# Side-chain substitutions in a nanobody against a DUF2591 domain-containing protein

The site on this DUF2591 domain-containing protein from Morganellaceae posed a problem of mixed chemistry. Its helices and loops placed acidic and basic groups beside aliphatic and aromatic side chains, so a binder had to cover nonpolar surface without burying charges or backbone groups unpaired.

The target sequence, possibly one domain of the full protein, was: MKTVKTSELSGRTLDWAVAMAGKLKVSINELGNVLVKDERFIGVYKPSERWGLCGKFIGQLWIEISVEEIDGVDYWYASPPHLVGDYATGSTPQEAICRAVAMVEFGDTVEIPEELLK

The starting nanobody (VHH) sequence was: QVQLVETGGGLVQPGGSLRLSCTASGFTFSDYLMNWVRQAPGKGLEWLSRIFRSGNNVKYADSVKGRFTISRDNAKNTLYLQMNSLQPDDTAVYFCARDPGVQGTGRYAFDSWGQGTQVTVSS

Predicted structure:
Amino acid sequence: MKTVKTSELSGRTLDWAVAMAGKLKVSINELGNVLVKDERFIGVYKPSERWGLCGKFIGQLWIEISVEEIDGVDYWYASPPHLVGDYATGSTPQEAICRAVAMVEFGDTVEIPEELLK
Amino acid sequence: QVQLVETGGGLVQPGGSLRLSCTASGFTFSDYLMNWVRQAPGKGLEWLSRIFRSGNNVKYADSVKGRFTISRDNAKNTLYLQMNSLQPDDTAVYFCARDPGVQGTGRYAFDSWGQGTQVTVSS
């Protein structure tokens, strides 16, 4: 386990943090993919890329979402009331939402399995 | 049965300090985020501070940042609030509140509350 800034999570480290925030049963395969196991299924879990996996958090956490273009680059913001005026940023809305979820659960830092950091 | 009991309130002069405690029972204390909230006479609730499950991360409202320090002792099932540089507008009933994090909903972020402890700051 290694301590990482929650606001800097991306890709599979962010996906893992979201799974842990949701208290999902997780494993990491030989390719480094985050797999979520429930009682009946094992599947690849990528809420940072897929609306079908992260969209529920908008209603669950009352997340306000906005976007700003600066010099041709989009910056997405996600601000649940739990962050009390603070917000997560991302290059996509999925990334911002997932970072906000991780920030609600873990605060500014989170423990990440070292195998996901390779 | 979930119980949260605040202690340590009282009367203090401006500029003084108090340390509040919140003793938890009936649940696994370390599984929850914890918060301090206060209610001044005739006012609504004001969120003050949050501490995350391990105690390694904390957040403060701007109104108390630099003056108040939240901490927890998971082995003793106890939440603390050290309050320094107290002023008359800090007079309120102070509550600790249990927070399920992402498992909660935005509308009902805190699922259990203590009965509160009175803090009065006056000359």

All structures and binding effects were computed rather than measured, and they may be mistaken. Residues were numbered sequentially along each chain, not by an antibody scheme. Each step made substitutions in the best binder so far, called the reference, and these were carried forward only where stated.

Step 1. The first variant was L33->P + Q103->E + T105->N. In CDR1, L33 had only grazed target V104 and E105. In CDR3, Q103 had hydrogen-bonded to the backbone of target G22 and rested against K23, while T105 had brushed target Q60. Predicted binding was about the same, and the starting design remained the reference. P33 settled against target E105, E103 formed a salt bridge with target K23, and N105 stayed peripheral. Nearby contacts shifted: binder R50 exchanged its hydrogen bond to the backbone of target H82 for one to V104, and binder K59 lost its salt bridge with target D108. Gains and losses may have cancelled.

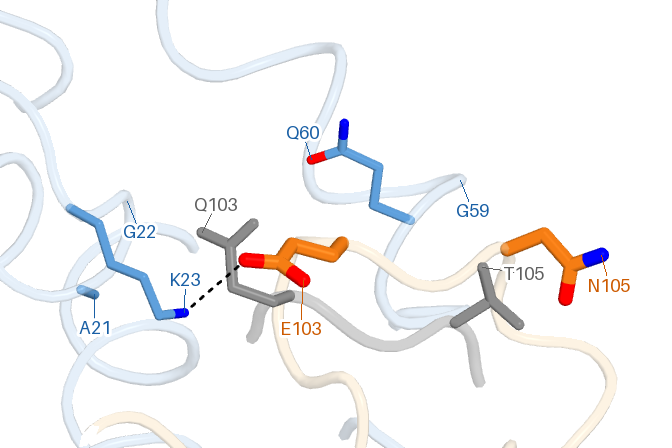
Q103->E + T105->N near target G22, K23 and Q60, with old side chains in gray, new ones in orange and target residues in blue. Throughout, dashed lines are the polar contacts of just the one model drawn; the text follows the consensus of the predictions, so the two can differ.

Step 2. G101->H + T105->V altered CDR3, where G101 had lightly touched target V104 and E105, and T105 target Q60. Predicted binding became far weaker. The variant could not be placed reliably on the target. A histidine ring may not have fitted where glycine had no side chain, although the valine could also have contributed.

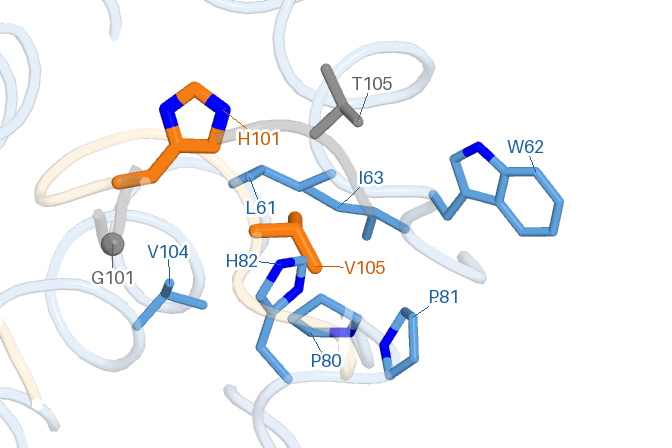
G101->H + T105->V laid onto the reference pose, with target L61, W62, H82 and V104.

Step 3. In L33->Y + G104->V, both original residues had made marginal contacts, L33 with target V104 and E105, and G104 in CDR3 with target Q60 and L61. The modelled interface deteriorated sharply, leaving no dependable arrangement to inspect. Both substitutions added bulk, and valine also restricts the backbone, so crowding or a changed loop shape was plausible.

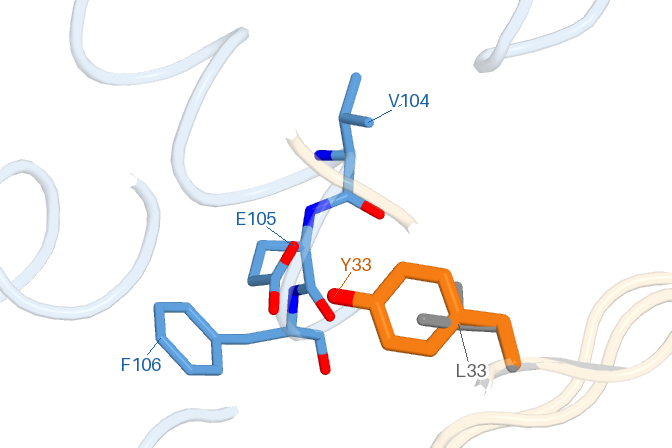
L33->Y superimposed on the reference pose, beside target V104, E105 and F106.

Step 4. L33->F + R53->N changed the same lightly engaged leucine and a CDR2 arginine, which had formed a salt bridge with target E105 while lying near the like charge of target K23. The result was much weaker predicted binding, with no trustworthy geometry. Losing the salt bridge may have outweighed any relief of repulsion, or an aromatic ring may have suited position 33 poorly.

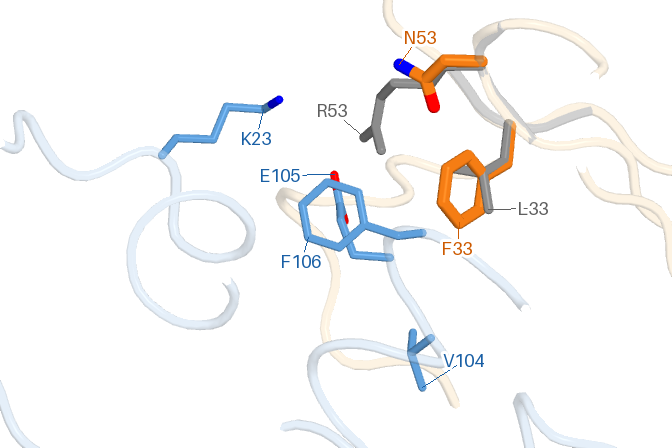
L33->F + R53->N laid onto the reference pose, with target K23, V104, E105 and F106.

Step 5. Next came R50->H + R53->H + G104->K. R50 in CDR2 had donated a hydrogen bond to the backbone of target H82, R53 had paired with target E105, and G104 had skirted target Q60 and L61. Predicted binding weakened greatly, and the binder's position became uncertain. Histidine is shorter than arginine and mostly neutral, so it probably replaced neither interaction. The lysine's effect could not be separated.

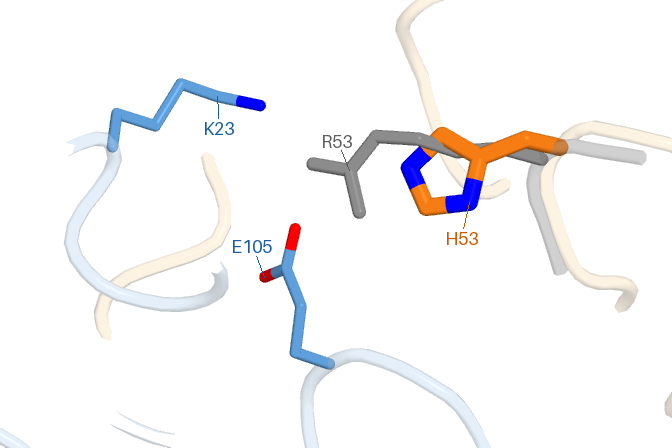
R53->H overlaid on the reference pose, near target K23 and E105.

Step 6. L33->P + N57->S + V102->I involved all three CDRs. L33 had grazed target V104 and E105, and N57 had hydrogen-bonded to target T109 and the F106 backbone. V102 had nestled among target A21, V101, V104 and E105, its backbone bonding to Q60 and E105. A large deterioration of the modelled interface followed, without a credible binding orientation. Since proline had been tolerated in step 1, the likelier causes were serine's shorter reach or isoleucine's extra carbon in a snug space.

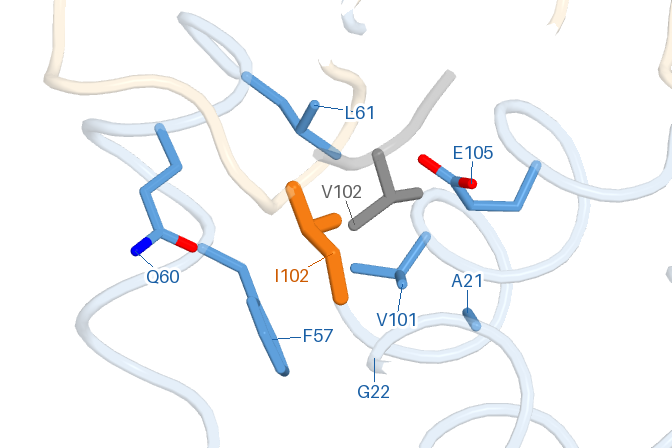
V102->I among target A21, F57, Q60, V101 and E105.

Step 7. In F29->I + L33->P + G104->S, the CDR1 residue F29 had made no lasting target contact. L33 had been at the fringe of target V104 and E105, and G104 at that of target Q60 and L61. Predicted binding was far stronger, and this variant became the reference. S104 hydrogen-bonded to target H82, P33 lay against target E105, and I29 remained unengaged. The backbone of binder D31 bonded to target K23, and binder R50 and F52 both gained contact with target V104. Binder V102, however, lost its contacts with target Q60, V101 and V104. A small hydroxyl group suits a histidine partner, and proline may have steadied CDR1, but no substitution could be credited alone.

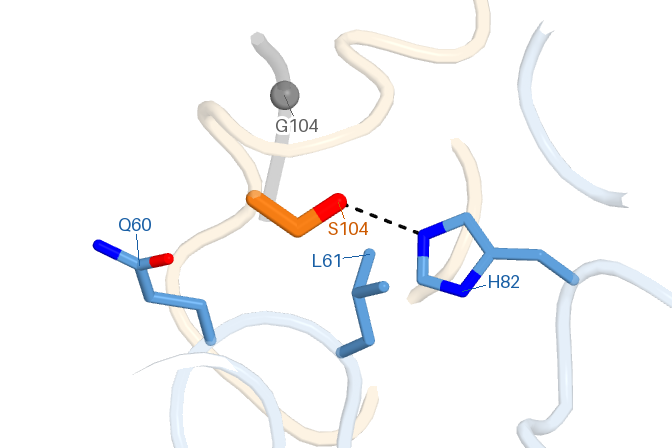
G104->S beside target Q60, L61 and H82.

Step 8. D99->S + S104->L + A109->G changed the CDR3 residues around target H82. D99 and S104 had hydrogen-bonded to it, and D99 and A109 had pressed against it. The modelled interface deteriorated severely, and new contacts could not be assigned. Removing a carboxylate, a hydroxyl and a methyl group together probably dismantled the fit around this histidine.

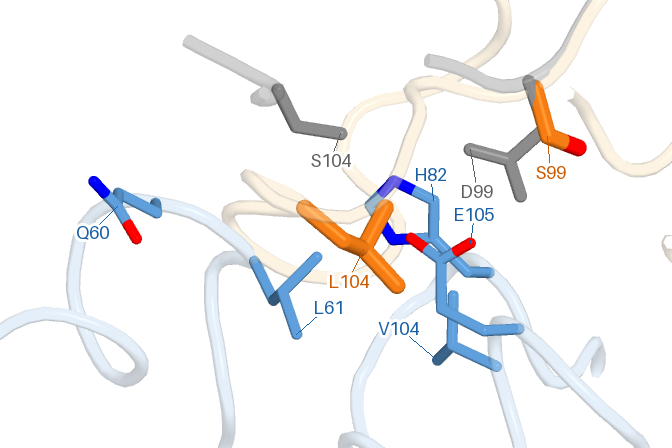
D99->S + S104->L laid onto the reference pose, with target Q60, L61, H82 and E105.

Step 9. F52->V + D99->E + S104->D replaced a CDR2 ring that had covered target V104 through G107, along with the D99 and S104 hydrogen-bond partners of target H82. Far weaker binding was predicted, with no well-defined complex. Valine likely covered too little of that stretch, while the longer acid at 99 and added charge at 104 may have disturbed the bonding to the histidine.

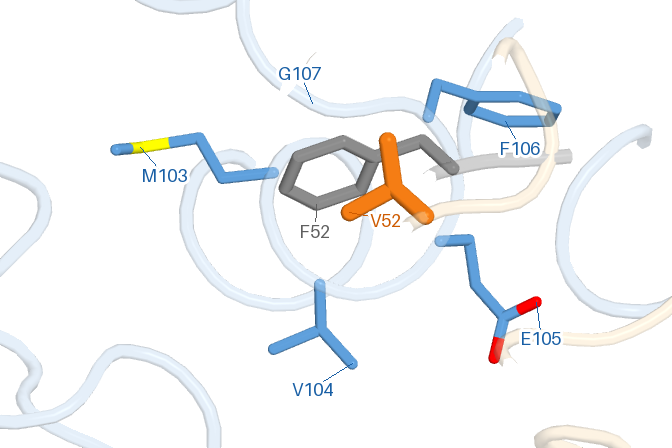
F52->V with target V104, E105, F106 and G107.

Step 10. Before D31->E + G55->P, D31 had bonded to target K23 through its own backbone, and G55 in CDR2 had lacked a steady partner. Predicted binding was essentially unchanged, so the reference was kept. E31 preserved the bond, as expected of a backbone interaction, and P55 stayed out of contact. Binder S54 newly touched target F106 and bonded to the T109 backbone, but the contacts did not explain why this brought no benefit.

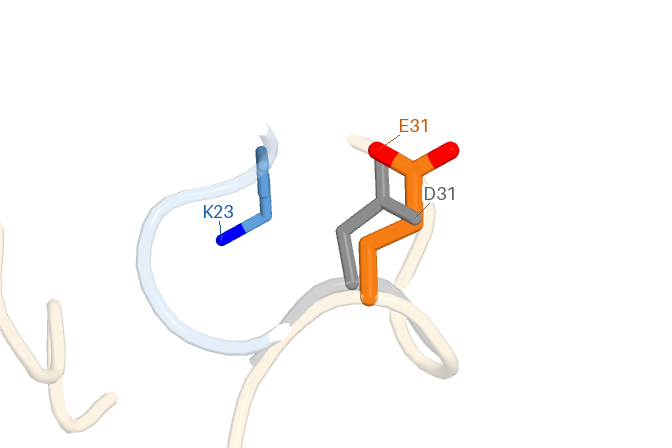
D31->E next to target K23.

Step 11. R50->G + R107->K replaced two arginines. R50 had hydrogen-bonded to the backbone of target H82 and V104, and R107 in CDR3 had leaned on target W62. This variant had weaker predicted binding. K107 still met target W62, whereas G50 made no steady contact, and binder V102 parted from target F57. Loss of the R50 hydrogen bonds seemed the likelier cause, since lysine retained both a positive charge and a long aliphatic stem.

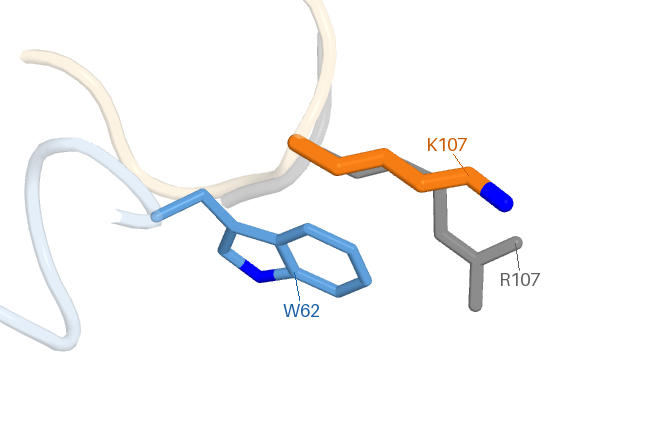
R107->K beside target W62.

Step 12. R50->Y + F52->D changed the arginine that had bridged the backbone of target H82 and V104, and the phenylalanine that had lain across target V104 through G107. The modelled interface deteriorated greatly, and no reliable placement emerged. Tyrosine probably could not reproduce arginine's hydrogen bonds, and aspartate would have brought a negative charge to a partly nonpolar surface near target E105.

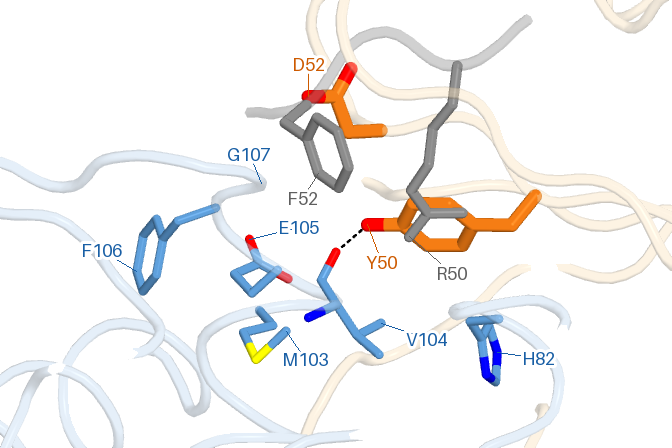
R50->Y + F52->D with target H82, V104, E105 and F106.

Step 13. S104->Y + Y108->S + A109->N returned to target H82, which S104 had bonded to, Y108 had brushed and A109 had rested on. Predicted binding weakened. Neither Y104 nor S108 held a steady contact, although N109 remained against the histidine. Binder Y32 and Q103 came to touch target K23, and binder V102 traded target E105 for V101. The lost serine bond or a shift of CDR3 may have been responsible. Because a defined complex survived with tyrosine at 104, size alone at this position seemed unlikely to explain the earlier, larger losses.

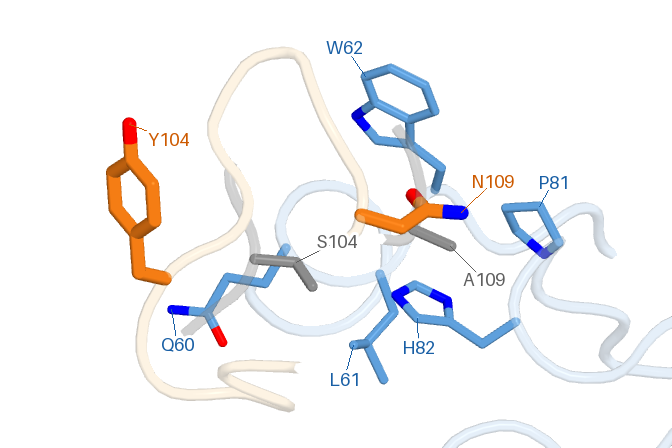
S104->Y + A109->N near target Q60, L61, W62 and H82.

Step 14. Q103->E + T105->N was applied to a reference in which Q103 had no persistent contact and T105 only skimmed target Q60. The modelled interface improved, and the variant became the new reference. E103 formed a salt bridge with target K23, while N105 remained marginal. Charge pairing was the likely reason, though it was not isolated. The same pair had been part of the neutral step 1, suggesting that its value depended on the surrounding sequence.

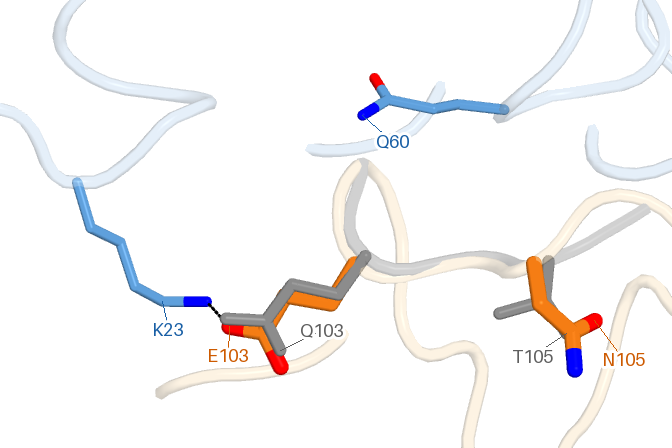
Q103->E + T105->N with target K23 and Q60.

Step 15. In Y32->F + P33->Y + S104->G, Y32 had grazed target K23 and P33 had sat against target E105. S104 by now had only faint contact with target Q60, L61 and H82. Predicted binding was much weaker, and the complex was too uncertain to interpret. As in steps 3 and 4, an aromatic residue at 33 accompanied a large loss, which suggested limited room there, although other substitutions were present each time.

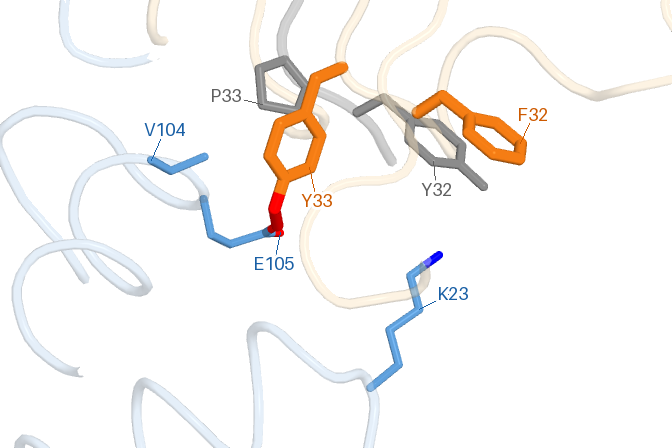
Y32->F + P33->Y near target K23, V104 and E105.

Step 16. F52->Y + G106->F added a hydroxyl to the ring covering target V104 through G107, and replaced a CDR3 glycine that had lightly touched target G59, Q60 and W62. The modelled interface deteriorated. Y52 kept the same partners, and the binder's new F106 met target W62. However, binder D99 lost its hydrogen bond to target H82, binder A109 left that histidine, and binder V102 left target A21. The added ring may have displaced CDR3, though an effect of the hydroxyl was not excluded.

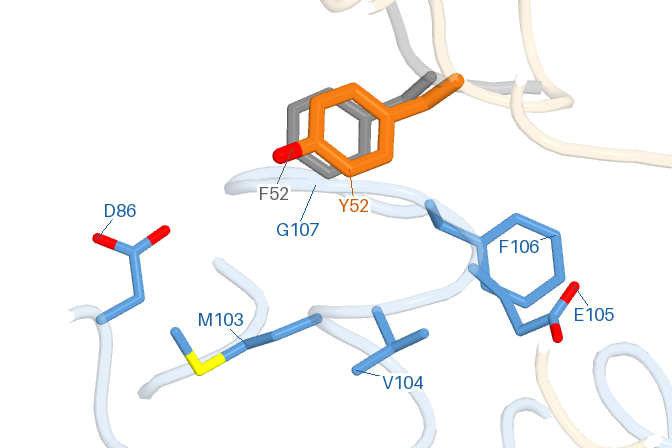
F52->Y with target D86, V104, E105, F106 and G107.

The best design overall came from step 14 and carried F29->I + L33->P + Q103->E + G104->S + T105->N. Its predicted binding was far stronger than that of the starting design, and its interface was modelled with moderate confidence.

Its sequence was: QVQLVETGGGLVQPGGSLRLSCTASGFTISDYPMNWVRQAPGKGLEWLSRIFRSGNNVKYADSVKGRFTISRDNAKNTLYLQMNSLQPDDTAVYFCARDPGVESNGRYAFDSWGQGTQVTVSS

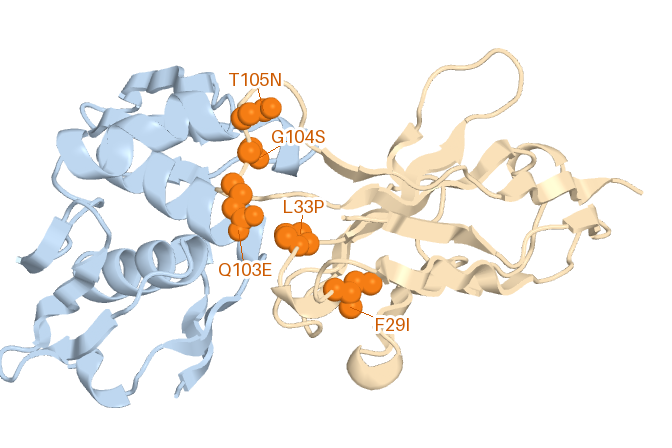
The whole final complex, with the target in pale blue, the binder in pale orange and side chains that differ from the start as orange spheres.

The predictions favored a binder that engaged both target H82 and the stretch from target V104 to T109. In CDR2, this meant arginine at 50 for hydrogen bonds to the target backbone, phenylalanine at 52 for surface coverage, arginine at 53 for target E105, and asparagine at 57 for target F106 and T109. Binder W47 against target V84 and binder K59 paired with target D86 also belonged to the interface, but were never varied. In CDR1, the favored arrangement placed a compact proline at 33 against target E105 and bonded the backbone of residue 31 to target K23. In CDR3, it placed aspartate at 99 and alanine at 109 around target H82, valine at 102 against target A21 and F57, and glutamate at 103 opposite target K23. Serine was preferred at binder position 104, although its bond to the histidine did not persist in the final model.

The predictions disfavored variants with aromatic residues at binder position 33, replacement of the arginines at 50 or 53, a small or acidic residue at 52, or large side chains at 101, 104 or 106. Because substitutions always came in groups, these preferences were inferences. Taken together, they favored keeping the CDR2 contacts intact and adding compact or charge-matched side chains that left the fit around target H82 undisturbed.